Researcher: The target is the NifU N-terminal domain-containing protein of the NIF FeS cluster assembly system, from the Microgenomates group. Its sequence is: MSDLYQAVLLDELKHPQHKQSLPDPDSVARAVNVSCGDDLTVYLKFSSDQTILDIGWQGNGCAIAQVTMSLLSAHIQGKRVKDVMALTQSDLENLIGIKQISLGRVKCLMLGLEAVQRAIQKTKK

The starting antibody Fv is: VH: EVQLQQSGPELVKPGASVKMSCKASGYAYDFYGTHWVKQKPGQGLEWIGFIDNYSGRPKYNEKFKGKATLTSDKSSSTAYMELSSLTSKDSAVYYCARDDGFTDILDYWGQGTTLTVSS VL: DVLMTQTPLSLPVSLGDQASISCRSSQSLVDNRGNNYLEWYLQKPGQSPKLLIYKGSNRASGVPDRFSGSGSGTDFTLKISRVEAEDLGVYYCFQTMQYPYTFGGGTKLEIK

Structure prediction before any mutation:
Amino acid sequence: MSDLYQAVLLDELKHPQHKQSLPDPDSVARAVNVSCGDDLTVYLKFSSDQTILDIGWQGNGCAIAQVTMSLLSAHIQGKRVKDVMALTQSDLENLIGIKQISLGRVKCLMLGLEAVQRAIQKTKK
Amino acid sequence: EVQLQQSGPELVKPGASVKMSCKASGYAYDFYGTHWVKQKPGQGLEWIGFIDNYSGRPKYNEKFKGKATLTSDKSSSTAYMELSSLTSKDSAVYYCARDDGFTDILDYWGQGTTLTVSS
Amino acid sequence: DVLMTQTPLSLPVSLGDQASISCRSSQSLVDNRGNNYLEWYLQKPGQSPKLLIYKGSNRASGVPDRFSGSGSGTDFTLKISRVEAEDLGVYYCFQTMQYPYTFGGGTKLEIK
């Protein structure tokens, strides 16, 4: 991992994007990683054309969960719900620029996306 | 320059506890993990566990649960391992090592701390 | 636990020889994306271990190209094309596929 990239990720950890509740969300969902105790809550607001209009999140977790949620929140703002539901583990690895996450940390990596996708699915039916 | 500086050698009596340190410099400590490895004299390596430096949450080899306690102090960039209820079987060199970007690849190691438990 | 078996336990060589060290695991170390969760470390006399190869076949920074790792799944090999004096020591394989992480028993590379 390059020194410049480490500095970018460290800055993200210290200054997380969208780490706050929303005042009137359209959907709220929580994801928990019971094996490490990580816990994230996501707040979404949608536009009429099924786009993520606004996002907030709160919670505690390991560095990878925090950094990933921060970058993910910025990445999905303005994106279509359909495209967000299609995101994969590889997409998150590319987003944070860390190759070959250890298997024991995959759940931490995916926690934020799980919460987001749950929040989207609550509004479909 | 990445460095892990471990605390000095320990000579202790059976039944005591010892807490050793691993001070990190030259990298963004919070964004890494710290692993601990045991090596008995003239023998191979044994993985004790790791700690997530940011959250302070450890993962242990079951063999060392109750024996080892891992902690992290973000303000001093220092990881700690405490060994309790010491016996002669705990006499070894103990290494800390850096987890490279959450991959469990141990790219930098400390110099080791020698623990001698003498009756 | 994943048992890691290294052979041979001791490998006497002359300088300039090719050396080959085997590491076998009791369970597969490859995931469904083809990634192998196996590292090789060298511990020179009186020193800490140092990373040589990660994820089965990738040389760590600063490791000479005479070192190569190969294999997949349960069978892995470390080769040294021309042994130099600085290569002497104990080689360990290490798996990170499954907790608890486990080292092989070591292979001592030494002069005949």

Where do they meet?

Modeller: Structures and binding changes alike come from computation, with nothing measured at the bench. Antibody residues carry HC or LC for heavy or light chain, and bare residues are the target's. Numbering runs sequentially along each chain.

CDR-H1 lies against the helix bearing Q6, L9 and L10, while CDR-H2 reaches C36, D38 and C62. CDR-H3 meets I64, S102 and R105, and the light chain touches E93, Q100, L103 and G104. This design is our first baseline.

Researcher: How does the candidate HC Y27G/G101D with LC Y37V fare?

Modeller: It is predicted to bind far worse. In the baseline, LC Y37 rests on L103, HC Y27 grazes Q6, and HC G101 lies near M1, I98 and I101. A charge may be unwelcome among those nonpolar residues, but the candidate cannot be placed reliably, so the cause stays open.

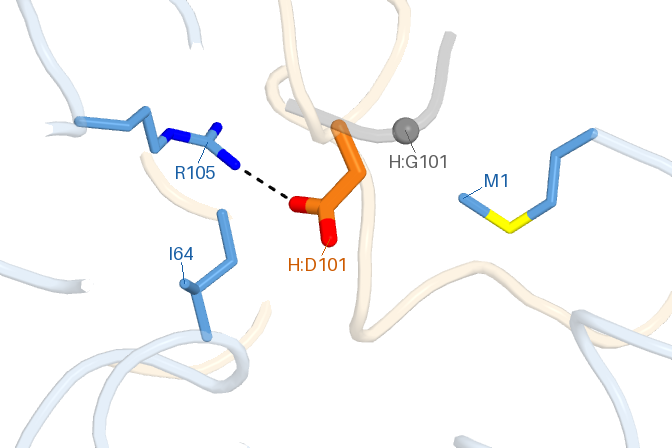
HC G101D near M1, I64 and R105, with the old side chain in gray, the new one in orange and target residues in blue. These views use one predicted model apiece and draw its polar contacts as dashes; a bond that most other predictions lack is treated as absent in the text.

Researcher: What about HC G33T/D52E/F102W?

Modeller: This is expected to enhance affinity greatly, and it becomes the baseline. HC T33 gives CDR-H1 a side chain that lies against R105 and hydrogen bonds to it. In CDR-H3, HC W102 keeps I64 and the hydrogen bonds to S102, trades A63 and R105 for L9, I98 and I101, and bonds to the K99 backbone. The larger ring plausibly suits that hydrophobic patch. HC E52 and its CDR-H2 neighbors ease away from C62. No single edit can take the credit here.

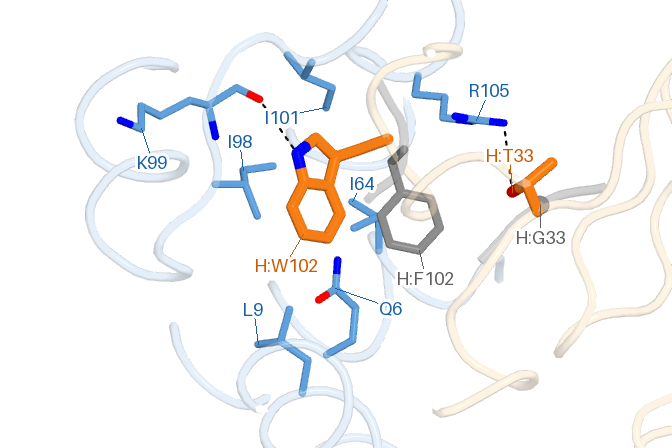
HC F102W and G33T with L9, I64, I98, K99, I101 and R105.

Researcher: And HC D30Y/Y32L/T33D, all in CDR-H1?

Modeller: The set is computed to be strongly unfavorable. HC Y30 adds L13 to the existing L10 contact, and HC D33 forms a salt bridge with R105 in place of threonine's hydrogen bond and packing. However, HC L32 has no hydroxyl to keep the tyrosine's bonds to D3 and Q6. The losses may outweigh the gains.

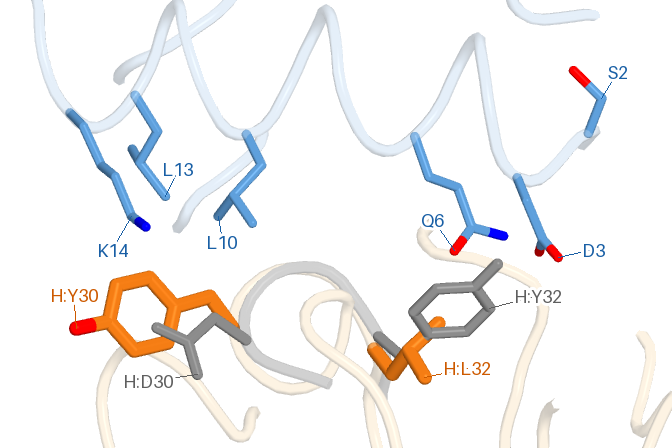
HC D30Y and Y32L with D3, Q6, L10 and L13.

Researcher: What does HC T103I do alone?

Modeller: Predicted binding is far worse. The CDR-H3 threonine sits against Q100, and with isoleucine no dependable complex emerges. This position may need a small or polar side chain, though the old contact hardly explains so large an effect.

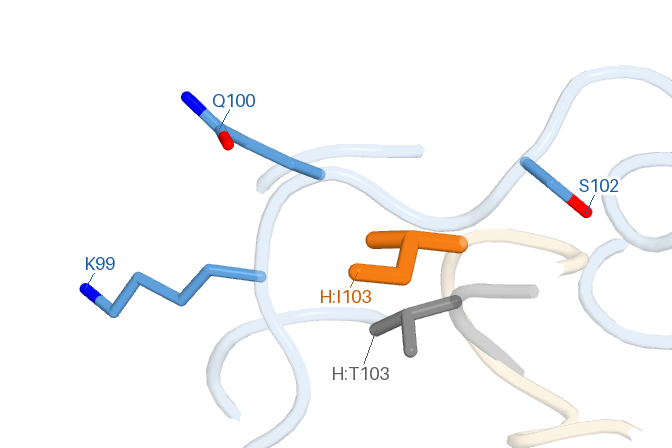
HC T103I beside K99, Q100 and S102.

Researcher: How about HC D99E/W102V with LC Y37R?

Modeller: That is expected to reduce affinity sharply. The edits alter the HC D99 salt bridge to R105, the hydrophobic contacts of HC W102 and the LC Y37 ring against L103. Valine probably cannot span tryptophan's patch, but the new arrangement is too uncertain to interpret.

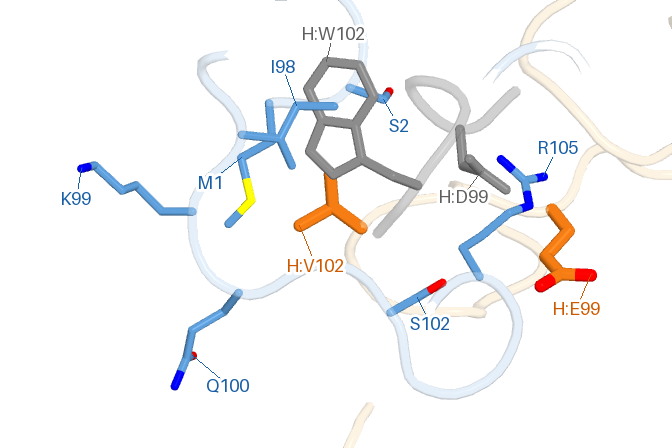
HC W102V and D99E with I98, K99, S102 and R105.

Researcher: And HC Y32H/I105L with LC Y54W?

Modeller: This candidate is predicted to bind worse. LC W54, in the framework, gains contact with Q100, while HC L105 loses isoleucine's faint touch there. HC H32 stays against Q6 but drops the hydrogen bonds to D3 and Q6. As with leucine, the missing tyrosine hydroxyl is a plausible cost, although HC R57 also loses its bond to C36.

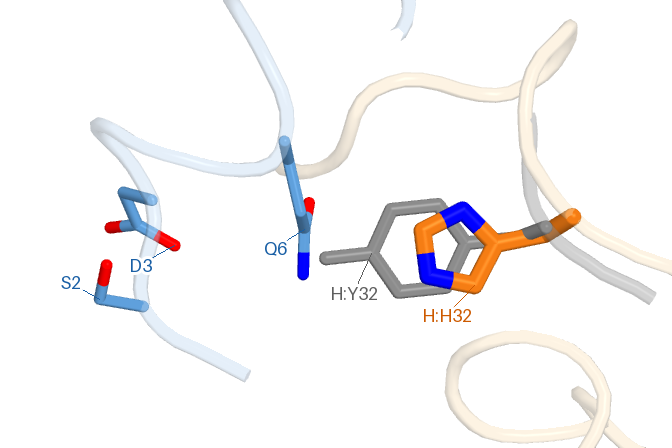
HC Y32H beside S2, D3 and Q6.

Researcher: What happens with the reversion HC W102F?

Modeller: It is computed to be unfavorable, which isolates a benefit from tryptophan. Phenylalanine keeps the hydrophobic contacts and S102 bonds, and even reaches M1 and I96. It lacks the indole NH and loses the K99 backbone bond, while HC T103 leaves Q100. Either that bond or the larger ring's fit could explain the preference.

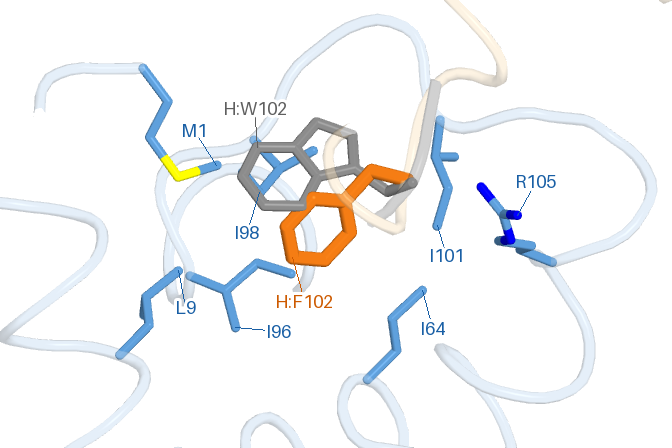
HC W102F among L9, I64, I96, I98 and I101.

Researcher: What about HC F31L with LC K55L/M97A?

Modeller: It is predicted to bind better and becomes the baseline. Where HC F31 touches L9, A63 and I64, leucine lies along Q6, L9 and L10, and the HC A28 backbone gains a hydrogen bond to Q6. This suggests that CDR-H1 sits better on the helix. LC L55 keeps the Q100 contact without a charge, and LC A97 largely withdraws from L103. HC W102 loses its K99 bond, so that bond appears dispensable.

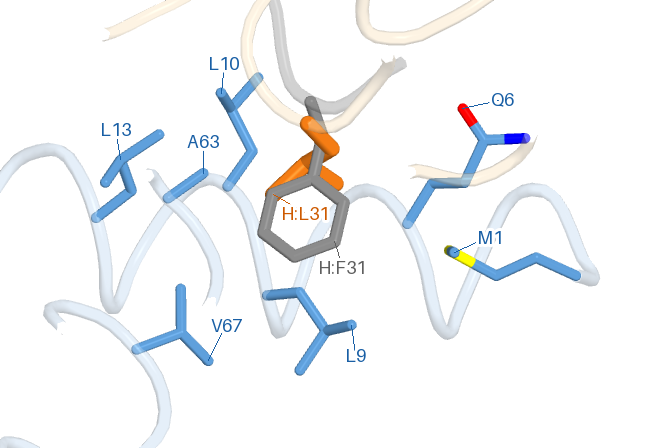
HC F31L with Q6, L9, L10 and A63.

Researcher: And HC Y54F/S55R/R57M in CDR-H2?

Modeller: Predicted binding is about the same, so the baseline stays. HC M57 gives up the D38 salt bridge and the C36 backbone bond, but HC R55 takes over both. HC F54 keeps L13 and loses A63. Apparently an arginine can serve this site from either position.

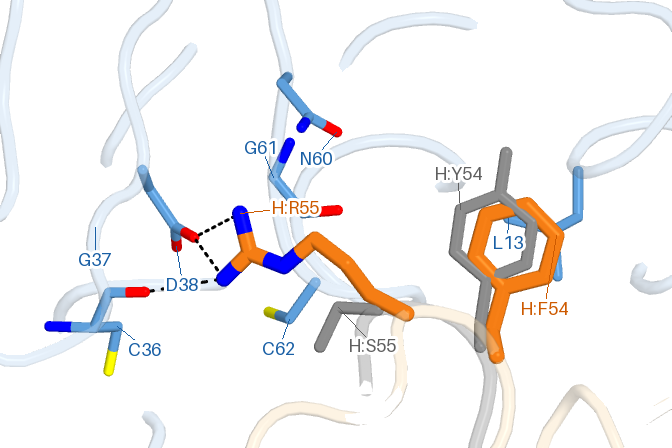
HC S55R and Y54F with L13, C36, D38, G61 and C62.

Researcher: How does HC A28P/L31I/S55L compare?

Modeller: It is expected to reduce affinity substantially. HC P28 loses L10 and the backbone bond to Q6, consistent with proline having no amide hydrogen. HC I31 loses L9, and HC T33 parts from R105. New contacts from HC L55 to C62 and A63 do not seem to compensate.

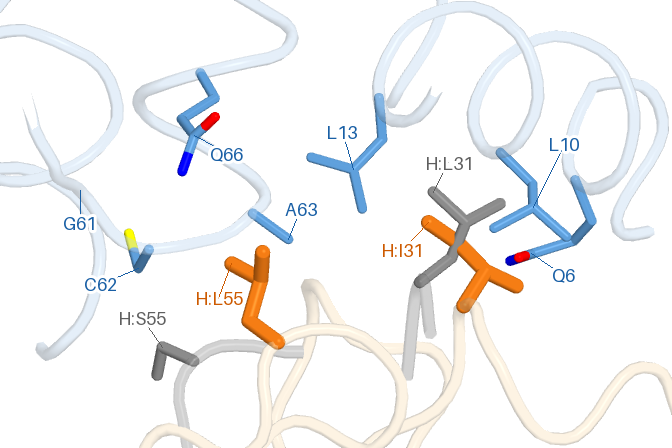
HC L31I and S55L with Q6, L10, C62 and A63.

Researcher: What of HC W102F/D104G with LC R33Y?

Modeller: These edits are computed to be highly unfavorable, and they yield no trustworthy binding geometry. Besides shrinking the ring at HC 102, they remove the acid that hydrogen bonds to S102 and pairs with R105, and the CDR-L1 arginine that pairs with E93. Losing those charges may compound the cost of phenylalanine.

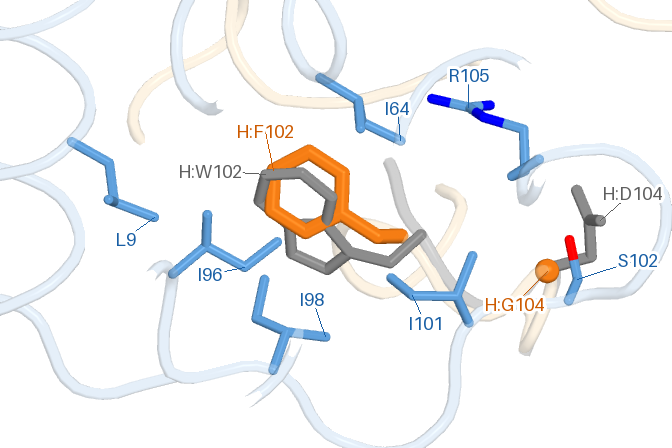
HC W102F and D104G with I64, I98, S102 and R105.

Researcher: And HC D99Y by itself?

Modeller: It is predicted to bind far worse. The CDR-H3 aspartate forms a salt bridge with R105, which tyrosine only brushes. HC T33 also loses its packing there, and HC G101 its backbone bond. Since this is a lone edit, it is good evidence that R105 favors a compact, acidic partner here.

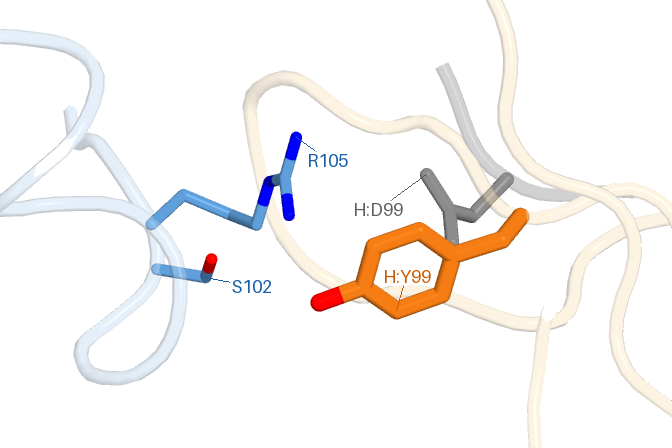
HC D99Y beside S102 and R105.

Researcher: How about HC A28K/E52Y with LC Y99I?

Modeller: A large drop in affinity is expected. HC K28 touches Q6 and L10 but lacks the backbone bond to Q6, and LC I99 in CDR-L3 loses the tyrosine's contact with G104. HC Y52 still meets C62, while HC W102 loses L9. The cost may be spread over several loops.

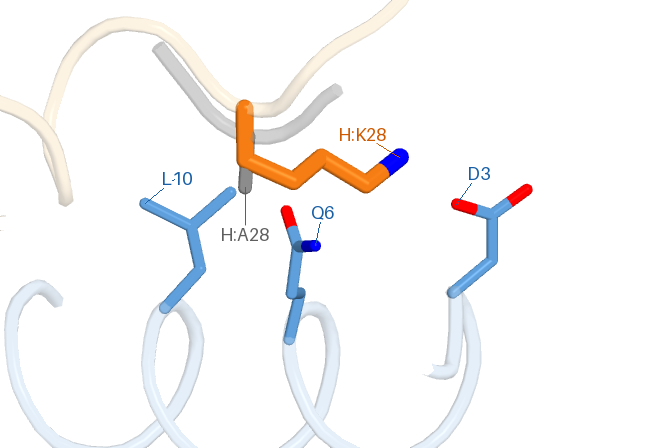
HC A28K with D3, Q6 and L10.

Researcher: And HC E52R/R57K with LC A97R?

Modeller: That candidate is predicted to bind much worse, and its placement is unresolved. In the baseline, HC E52 meets C62, HC R57 engages C36, G37 and D38, and LC A97 grazes L103. Added positive charge near R105 could be repulsive, and lysine may not reproduce arginine's hydrogen bonding.

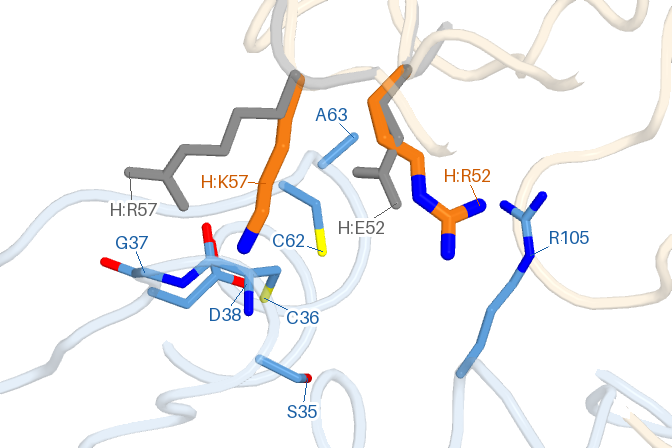
HC R57K and E52R, laid onto the baseline's pose, with C36, D38, C62 and R105.

Researcher: What does HC G101A do?

Modeller: The edit is computed to be favorable and joins the baseline. Alanine only skims M1 and I98, and glycine's backbone bond to R105 disappears. Next door, HC W102 gives up some hydrogen bonding to S102 but gains A63, V67 and R105. The methyl group may act indirectly, restricting CDR-H3 so that the tryptophan settles better.

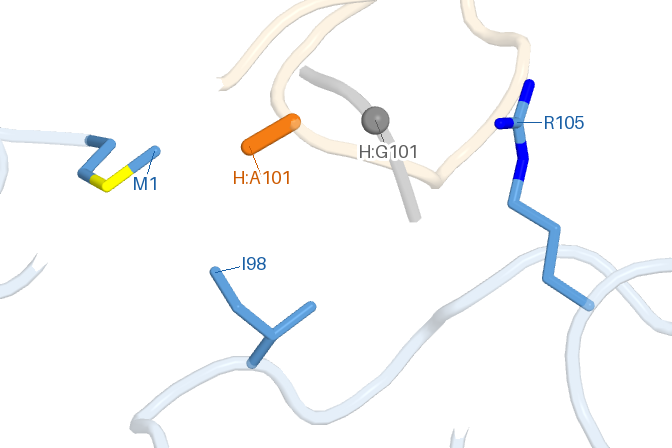
HC G101A near M1, I98 and R105.

Researcher: What about HC R57L/W102N with LC R33S?

Modeller: This is expected to reduce affinity markedly. HC L57 still touches C36 but loses the hydrogen bonds and the D38 salt bridge, and LC S33 loses the pairing with E93. HC N102 bonds to S102 and R105 but leaves L9, A63, V67, I96 and I98. Its polar contacts seem a poor exchange for that hydrophobic coverage.

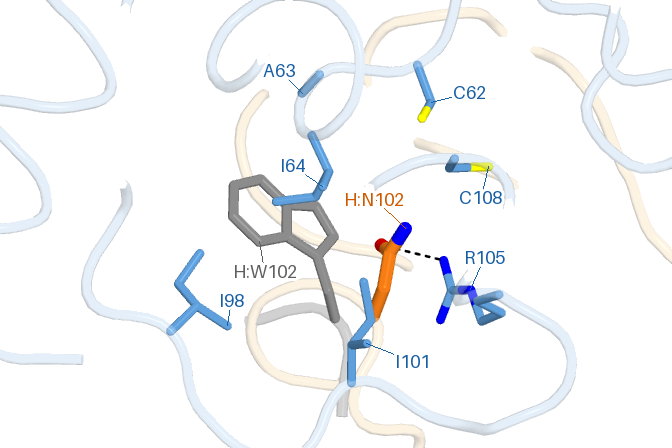
HC W102N with A63, I64, I98, I101 and R105.

Researcher: And the reversion HC L31F?

Modeller: It is predicted to bind far worse. Phenylalanine keeps L9 but trades Q6 and L10 for M1, and HC A28 loses its backbone bond to Q6. This isolates the value of leucine, whose shape probably lets CDR-H1 lie closer to the helix.

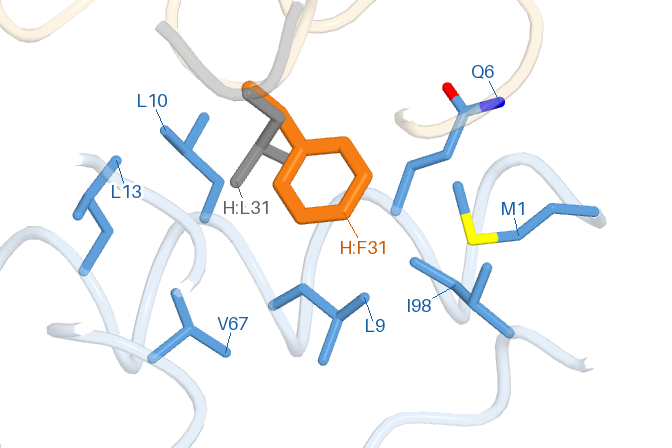
HC L31F with M1, Q6, L9 and L10.

Researcher: Which design comes out best overall?

Modeller: The one carrying HC F31L/G33T/D52E/G101A/F102W and LC K55L/M97A. It is predicted to bind far better than the start, with a confidently modelled interface. Its sequence is: VH: EVQLQQSGPELVKPGASVKMSCKASGYAYDLYTTHWVKQKPGQGLEWIGFIENYSGRPKYNEKFKGKATLTSDKSSSTAYMELSSLTSKDSAVYYCARDDAWTDILDYWGQGTTLTVSS VL: DVLMTQTPLSLPVSLGDQASISCRSSQSLVDNRGNNYLEWYLQKPGQSPKLLIYLGSNRASGVPDRFSGSGSGTDFTLKISRVEAEDLGVYYCFQTAQYPYTFGGGTKLEIK

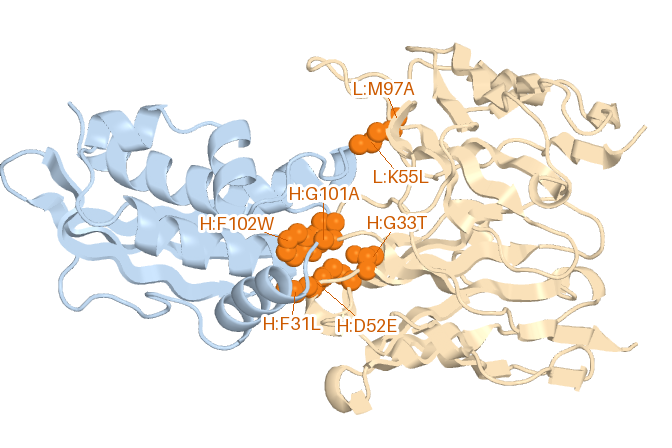
The whole final complex, with the target in pale blue, the binder in pale orange and side chains that differ from the start as orange spheres.

Researcher: So what does this target want from a binder?

Modeller: The predictions favor tryptophan at HC 102 for the hydrophobic patch around L9, I64 and I98, flanked by alanine at HC 101 and threonine at HC 103. They also favor leucine at HC 31 against the Q6 helix, and aspartate at HC 99 facing R105. Single edits support each of these.

Evidence from combined edits is less direct. It points to HC T33 and HC D104 as further polar partners for R105, HC Y32 and the HC A28 backbone for hydrogen bonds to Q6, and LC Y37 and LC Y99 as rings against L103 and G104. Arginines suit the target's acids, with HC 57 or HC 55 serving D38 and LC 33 serving E93.

The predictions discourage aromatic bulk at HC 31 or HC 99, smaller residues at HC 102, isoleucine at HC 103, and giving up a salt bridge without replacing it.